Student: Which surface does this nanobody cover on its target, a DUF937 domain-containing protein from Acetobacter?

Target: MSEFFQNILGKVGSVLGVDAQNAIQQQVQTWLQPQNVQALLDKADQAGLGDKVRSWVSQSGNLPVTPDEIHDILGSGAVHDLVERTGLPADSVLSALAHFLPAAVNAKTPDGVLPATPEKSA

Starting nanobody: QVQLVESGGGLAKPGGSLRLSCVATGTFSDYNAMGWYRQAPGKDRELVAEIYRNGVTYYADSVKGRFTISRDDAKNAVYLQMSDLKSEDTAVYYCNIDVPGDPGNPFDSENYWGQGTRVTVSS

Modelled complex:
């Protein structure tokens, strides 16, 4: 029982590692569009976690975040959206976000600058 | 507009139990989550438990195995069954409902809070 289920859980974790990572990462990329980024930063500052999010923008290093801190930063709406999309437990969603969100923000801010709202040409 | 009314707080001994209730009234078409937060003296408010629209639950590590969140959608009510109470559970407990705003922006939501119900755990 235990080793067989550990192998299945390992394969689900590997599938979670690949397919769940891709699904969550793609949704995080959608959330990090310019129209949403300022709202995210405002929520992080209101939660007292703005320094962590700003570290993700920097080129020098990303401060770690816990699942509870991710919940405070993103809010129940974002967690609900991923729970519905993936069917995963909330703890699993939050743990995956704690892993991926810092890297996603860093990748979206290669110059240490938040994405700007697209400017229309005249 | 949503209004929340909590009840069920009070004094308990260590190891005891309390059941908190919260009824939501007013107009809303949907919600992301209903839940309970608490604030102890001198501390920031913290999430205790929540239940998402689809029925999935989340618990803070400090209360796992001791507290159970549930809801009654017909009454727009959410409950927190607290068991094996400890002195560190002493706080004001706030009911919360998170209501979505713009459908395309999960960060655009509105949180409604009750006035709080006091829980005191002392020997």
């Amino acid at each position: 029982m235990s080793e067989f289920f550990q192998n299945i859980l390992g394969k689900v974790g590997s599938v979670l590692g690949v397919d769940a990572q891709n699904a969550i990462q793609q949704q995080v990329q959608t959330w990090l569009q310019p129209q949403n980024v300022q709202a995210l930063l405002d929520k992080a500052d209101q939660a007292g976690l703005g320094d962590k999010v700003r570290s993700w923008v920097s080129q020098s290093g990303n401060l770690p975040v816990t699942p509870d801190e991710i919940h405070d930063i993103l809010g129940s709406g974002a967690v609900h959206d991923l729970v519905e999309r993936t069917g995963l437990p909330a703890d699993s969603v939050l743990s995956a976000l704690a892993h991926f969100l810092p890297a996603a923000v860093n990748a979206k801010t290669p110059d240490g600058v938040l994405p700007a709202t697209p400017e229309k040409s005249a | 507009q949503v209004q929340l009314v909590e009840s069920g707080g009070g004094l308990a001994k260590p190891g005891g139990s309390l059941r908190l209730s919260c009824v939501a009234t007013g107009t809303f078409s949907d919600y992301n989550a209903m839940g309970w937060y608490r604030q102890a003296p001198g501390k920031d408010r913290e999430l205790v438990a929540e239940i998402y629209r689809n029925g999935v639950t989340y618990y803070a590590d400090s209360v796992k195995g001791r507290f159970t969140i549930s809801r009654d959608d017909a009454k727009n009510a959410v409950y927190l069954q607290m068991s094996d109470l400890k002195s560190e559970d002493t706080a004001v407990y706030y009911c919360n409902i998170d209501v979505p705003g713009d459908p395309g922006n999960p960060f655009d939501s509105e949180n409604y809070w009750g006035q709080g119900t006091r829980v005191t755990v002392s020997s």

Tutor: A mostly helical one. Binder CDR3 lies against the target's Trp31 to Lys43 stretch and Leu74, while CDR1, CDR2 and some framework cover the target from Asp68 to Leu94. Numbering is sequential along each chain. The structures and binding effects are computed estimates, untested by experiment.

Student: Call the best design so far the reference. The first round is Tyr52Arg + Gly104His. What is the expected outcome?

Tutor: Tyr52 in CDR2 rests on the target's Ser76, Val79 and His80; Gly104 in CDR3 grazes its Asn36. Binding is likely much impaired, and no reliable pose emerges. Charge may suit the ring's site poorly, but either swap could be responsible.

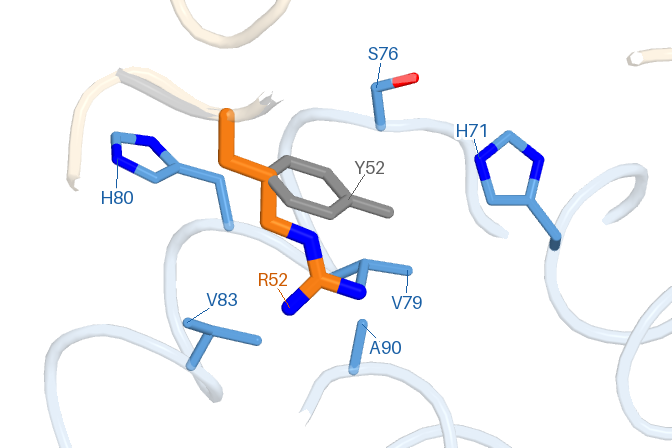
Tyr52Arg is overlaid on the earlier pose near target Ser76, Val79 and His80, with the old side chain gray, the new orange and target residues blue. Each close-up shows one of several predicted models, with close polar atoms joined by dashes; the text follows the consensus of the predictions, so the two can differ.

Student: What is the net effect of Asn32Leu + Asn54His?

Tutor: Asn32 in CDR1 touches target Gly77 and hydrogen-bonds to His80; Asn54 in CDR2 meets Glu84. A net loss is predicted. His54 reaches target His80, Val83 and Glu84, but the leucine only leans on His80. Its lost hydrogen bond may outweigh those additions.

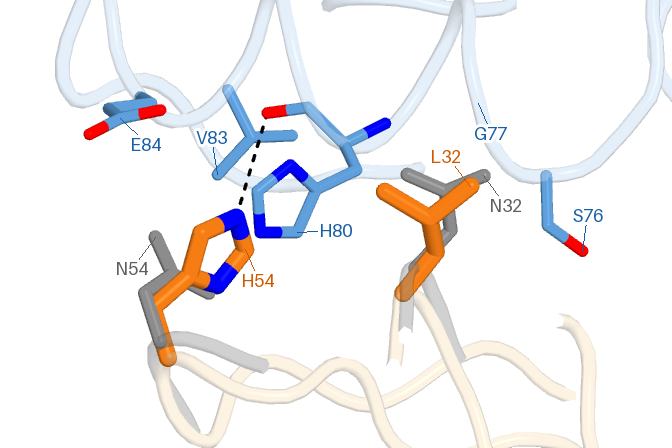
Asn32Leu + Asn54His is shown with target Gly77, His80, Val83 and Glu84.

Student: Verdict on Arg53Ser + Thr57Pro?

Tutor: In CDR2, Arg53 lies against target His80 and Thr57 brushes Ala90. Predicted beneficial, so both enter the reference. Ser53 hydrogen-bonds to His80, while Pro57 still only brushes Ala90. A short polar partner may suit the histidine, or proline may steady the strand.

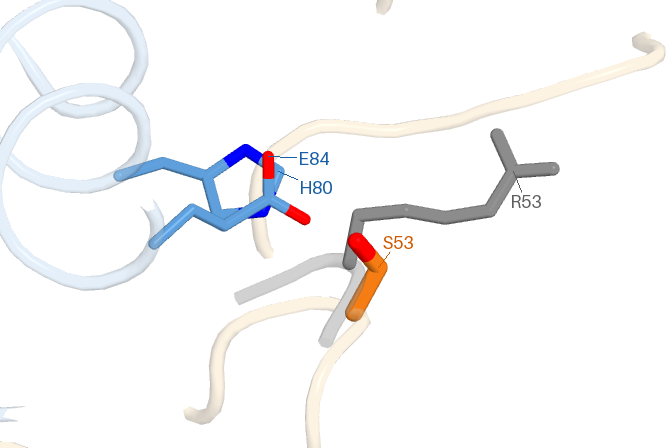
Arg53Ser is shown with target His80 and Glu84.

Student: How should Phe107Met compare?

Tutor: Phe107 in CDR3 contacts target Trp31, Lys43, Leu74 and Ala78. Likely comparable, so the reference stays. Methionine keeps Trp31 and Lys43 and trades the others for Leu40, suggesting that a long, flexible nonpolar chain can replace the ring.

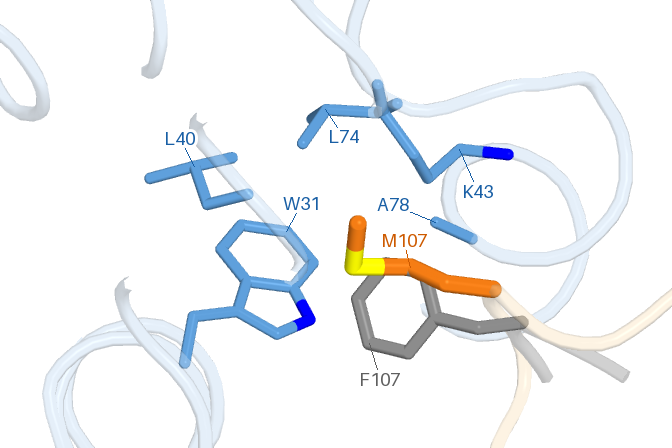
Phe107Met is shown with target Trp31, Leu40, Lys43, Leu74 and Ala78.

Student: And the net effect of Tyr58Leu?

Tutor: Tyr58 in CDR2 hydrogen-bonds to target Asp68 and touches His71, Ala90, Asp91 and Leu94. A net gain is predicted, and Leu58 is carried forward. It retains Ala90 and Leu94 but gives up the hydrogen bond. A compact hydrophobic group probably fits that nonpolar pair better.

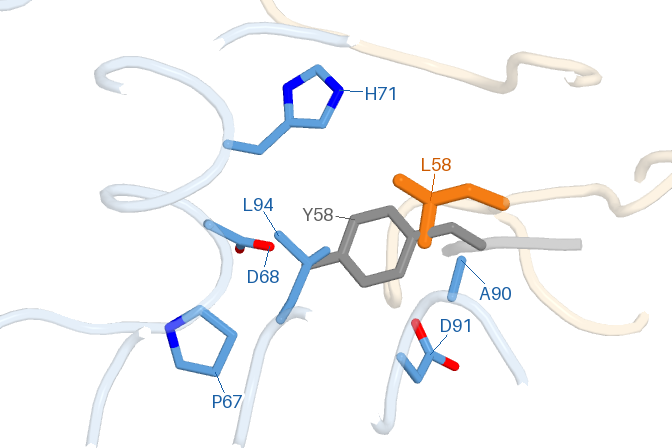
Tyr58Leu is shown with target Asp68, His71, Ala90 and Leu94.

Student: Verdict on Ala33Tyr + Gly104Asn?

Tutor: Ala33 in CDR1 just reaches target Ser76, as Gly104 does Asn36. Predicted strongly detrimental, with no dependable pose. Tyrosine may be too bulky here, though this pair cannot separate the swaps.

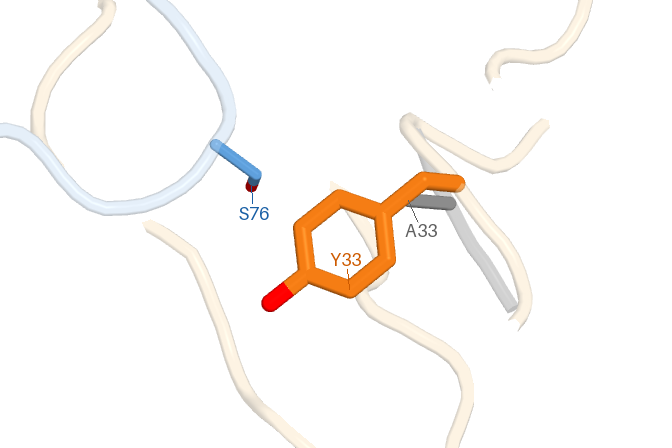
Ala33Tyr is shown with target Ser76.

Student: What is expected of Gly104Asn + Phe107Trp?

Tutor: Gly104 skims target Asn36, and Phe107 now sits among Trp31, Asn36, Ala39, Leu40 and Leu74. Likely improved; both join the reference. Trp107 keeps those partners, adds target Leu32 and Lys43, and hydrogen-bonds to Asn36's backbone. Asn104 remains peripheral. The larger ring and its NH plausibly explain the gain, although neither swap is isolated.

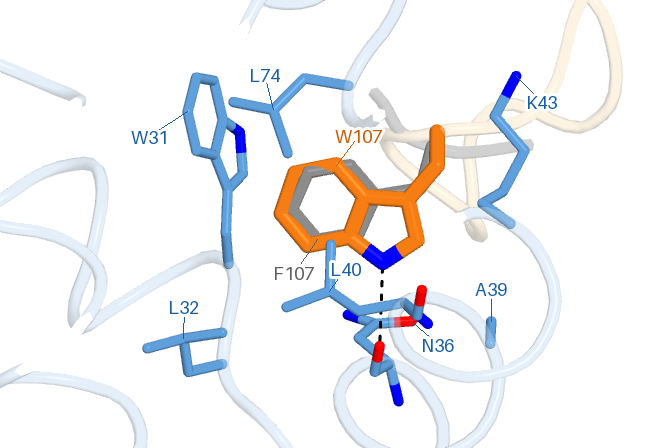
Phe107Trp is shown with target Trp31, Leu32, Asn36, Leu40 and Lys43.

Student: What is the net effect of Ala33Leu + Trp107Val?

Tutor: Ala33 grazes target Ser76, while Trp107 spans that broad patch around Trp31. A large predicted loss, without a trustworthy pose. Crowding at the first site and empty space at the second could both contribute.

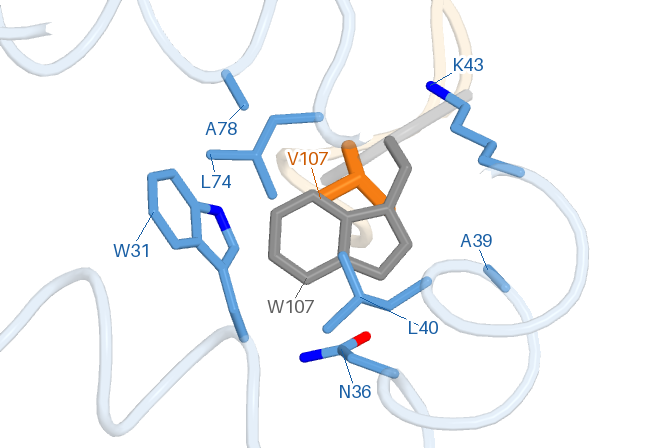
Trp107Val is shown with target Trp31, Asn36, Leu40 and Leu74.

Student: Verdict on Gly55Ile + Trp107Val?

Tutor: Gly55 in CDR2 has no lasting target contact; Trp107 has its patch and backbone bond. Predicted strongly detrimental. Val107 reaches only target Trp31 and Ala39, and binder Pro106 loses Trp31 and Asn36. Valine seems too small, though Ile55, still out of contact, might also strain its turn.

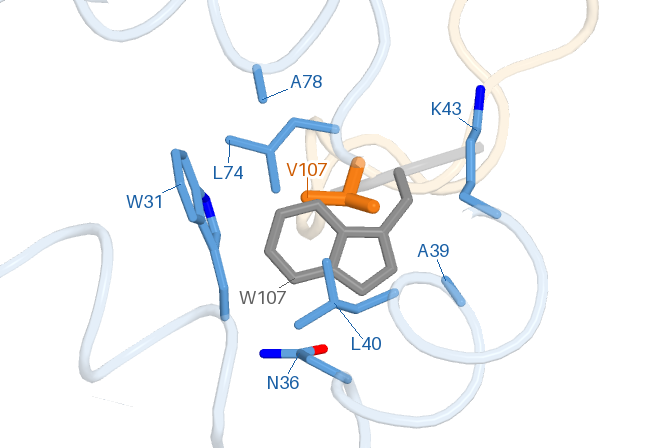
Trp107Val is shown with target Trp31, Ala39, Leu40 and Leu74.

Student: How should Ser53Ile + Trp107Phe fare?

Tutor: Ser53 hydrogen-bonds to target His80, and Trp107 to Asn36's backbone. Likely impaired. Phe107 keeps much of the nonpolar contact, but neither new side chain can hydrogen-bond, and binder Asn32 also loses its bond to His80. Those polar losses may share the blame.

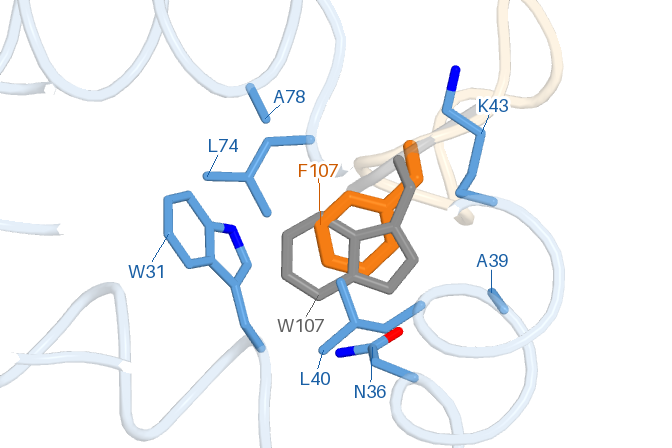
Trp107Phe is shown with target Trp31, Asn36, Ala39, Leu40 and Leu74.

Student: The net effect of Tyr52Lys + Asn54Gly?

Tutor: Tyr52 covers target Ser76, Val79, His80 and Ala90; Asn54 touches Glu84. A large loss is predicted, and the pose is uncertain. As with arginine, a flexible cation may replace the ring poorly, but again a second swap clouds the cause.

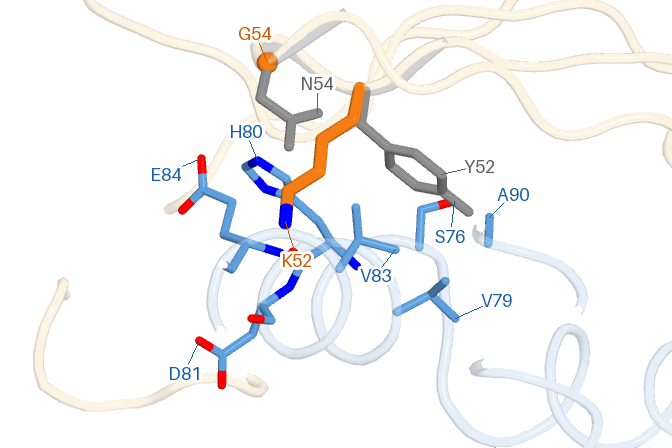
Tyr52Lys + Asn54Gly is overlaid on the earlier pose near target Val79, His80 and Glu84.

Student: Verdict on Asn32Ser + Val56Pro?

Tutor: Asn32 touches target Gly77 and bonds to His80; Val56 in CDR2 rests on Val83. Predicted strongly detrimental. Ser32 touches His80 without bonding, and Pro56 loses steady contact. Serine may be too short, and proline may distort CDR2.

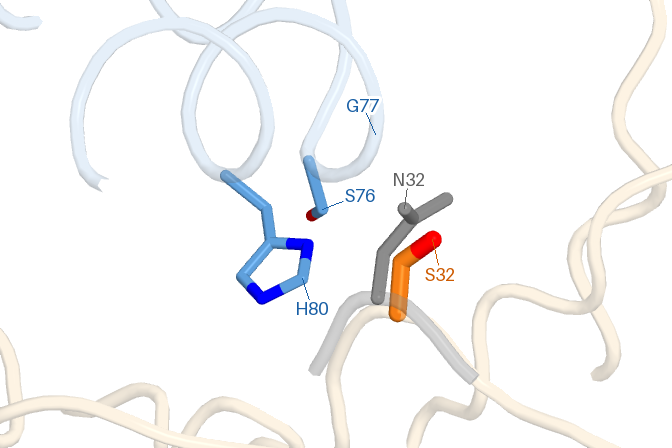
Asn32Ser is shown with target Ser76, Gly77 and His80.

Student: What is expected of Ala33Pro + Asn54Pro?

Tutor: Ala33 skims target Ser76, and Asn54 meets Glu84. Likely much impaired. Pro33 presses on Ser76 and His80, Pro54 loses contact, and binder Asn32 and Ser53 both lose their His80 bonds. The prolines may reshape the loops around that histidine.

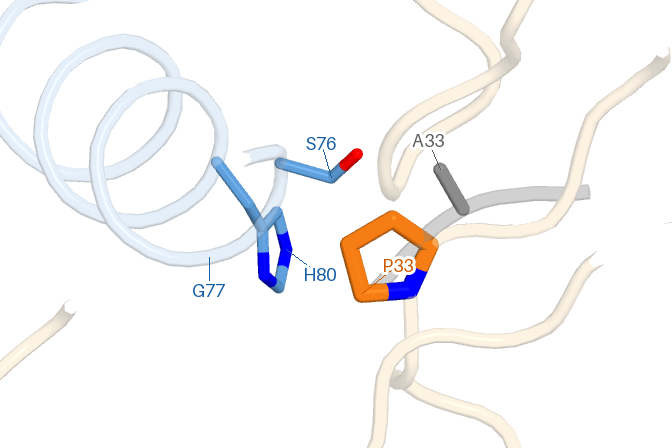
Ala33Pro is shown with target Ser76, Gly77 and His80.

Student: And the net effect of Tyr31Asp?

Tutor: The binder's Tyr31, in CDR1, hardly touches target His80. A net loss is predicted. Asp31 hydrogen-bonds to His80 but sits near the target's Glu84, and binder Asn32 swaps its side-chain bond to His80 for a backbone one. Repulsion between the acids probably outweighs the new bond.

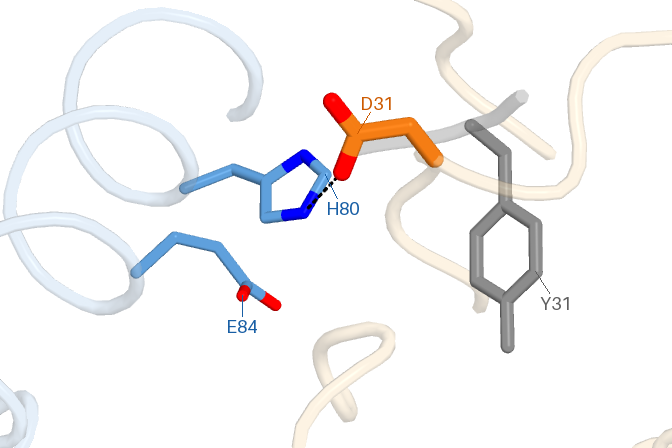
Tyr31Asp is shown near target His80 and Glu84, with the old binder overlaid on the new pose.

Student: Verdict on Asn32Glu + Leu58Ser?

Tutor: Asn32 engages target Gly77 and His80; Leu58 now lies on Ala90, Asp91 and Leu94. Predicted strongly detrimental. Glu32 keeps the His80 bond, but Ser58 only grazes Ala90 and Leu94, and binder Asp61 ends up near target Asp68. Lost hydrophobic contact and like charges are plausible causes.

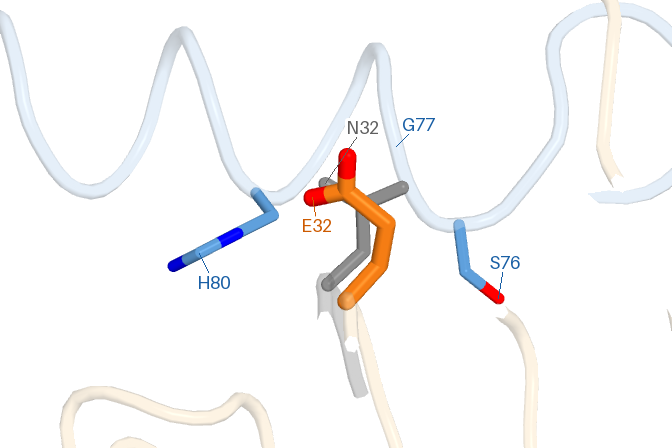
Asn32Glu is shown with target Ser76, Gly77 and His80.

Student: How should Leu58Tyr + Asp98Asn compare?

Tutor: Leu58 has those same partners, and Asp98 in CDR3 touches target Ser76. Likely impaired. Asn98 keeps that contact and Tyr58 regains its Asp68 bond, but binder Tyr52 loses Ser76 and Ala90, and Trp107 its backbone bond. This fits the earlier preference for leucine, though Asn98 may contribute.

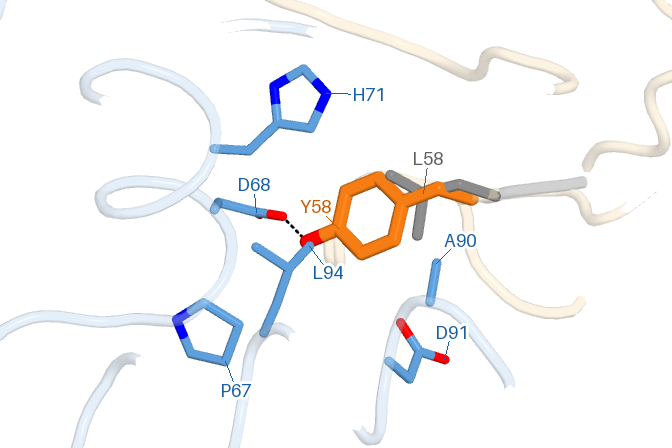
Leu58Tyr is shown with target Asp68, His71, Ala90 and Leu94.

Student: What is the net effect of Ala33Leu alone?

Tutor: Ala33 only brushes target Ser76. A large loss is predicted. Leu33 sits against Ser76, while the binder's Glu50 loses its bond to Ser76, Asn32 its bond to His80, and Leu47 its contact with His71. Extra bulk apparently displaces the neighbors, consistent with the tyrosine and proline variants.

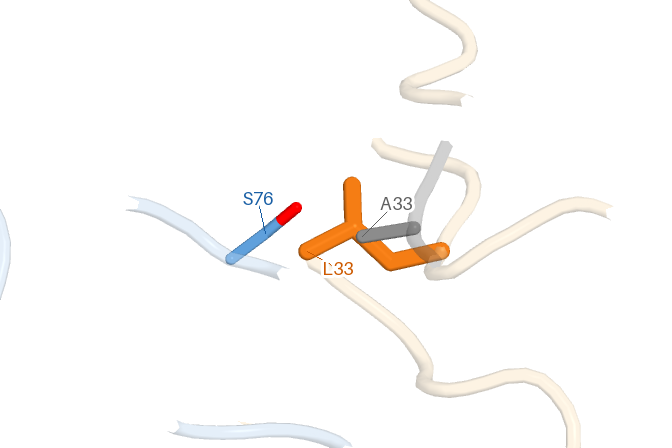
Ala33Leu is shown with target Ser76.

Student: Which design is best overall?

Tutor: The one carrying Arg53Ser + Thr57Pro + Tyr58Leu + Gly104Asn + Phe107Trp. It is predicted to bind far better than the start, with a confidently modeled interface.

Final nanobody: QVQLVESGGGLAKPGGSLRLSCVATGTFSDYNAMGWYRQAPGKDRELVAEIYSNGVPLYADSVKGRFTISRDDAKNAVYLQMSDLKSEDTAVYYCNIDVPGDPNNPWDSENYWGQGTRVTVSS

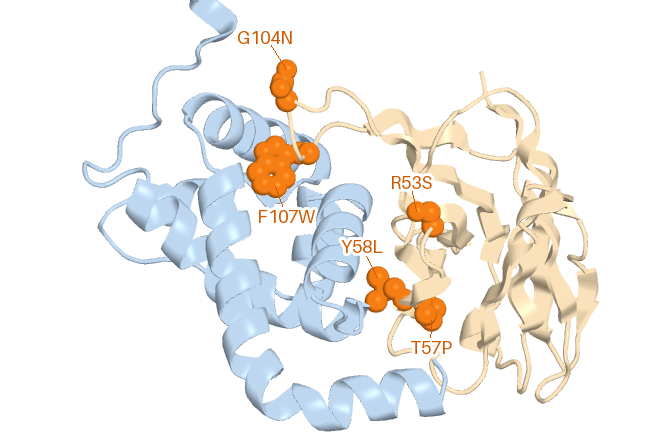
The final complex shows the target in pale blue and the binder in pale orange, with changed side chains as orange spheres.

Student: So what does this target want from a binder?

Tutor: The predictions favor a large nonpolar side chain at binder position 107, with tryptophan covering the target's Trp31 patch and bonding to Asn36's backbone. They favor leucine at 58 against target Ala90 and Leu94, and keeping Tyr52 over Val79 and His80. Binder Asn32 and Ser53 supply short polar partners for target His80. The best model also keeps binder Glu50 bonded to target His71 and Ser76, and Lys64 paired with Asp91, though neither is varied.

They disfavor bulk at binder position 33 and an acid at 31, near target Glu84. Less certainly, because the swaps come in pairs, they advise against small residues at 58 or 107, positive charge at 52, and proline at 33, 54 or 56.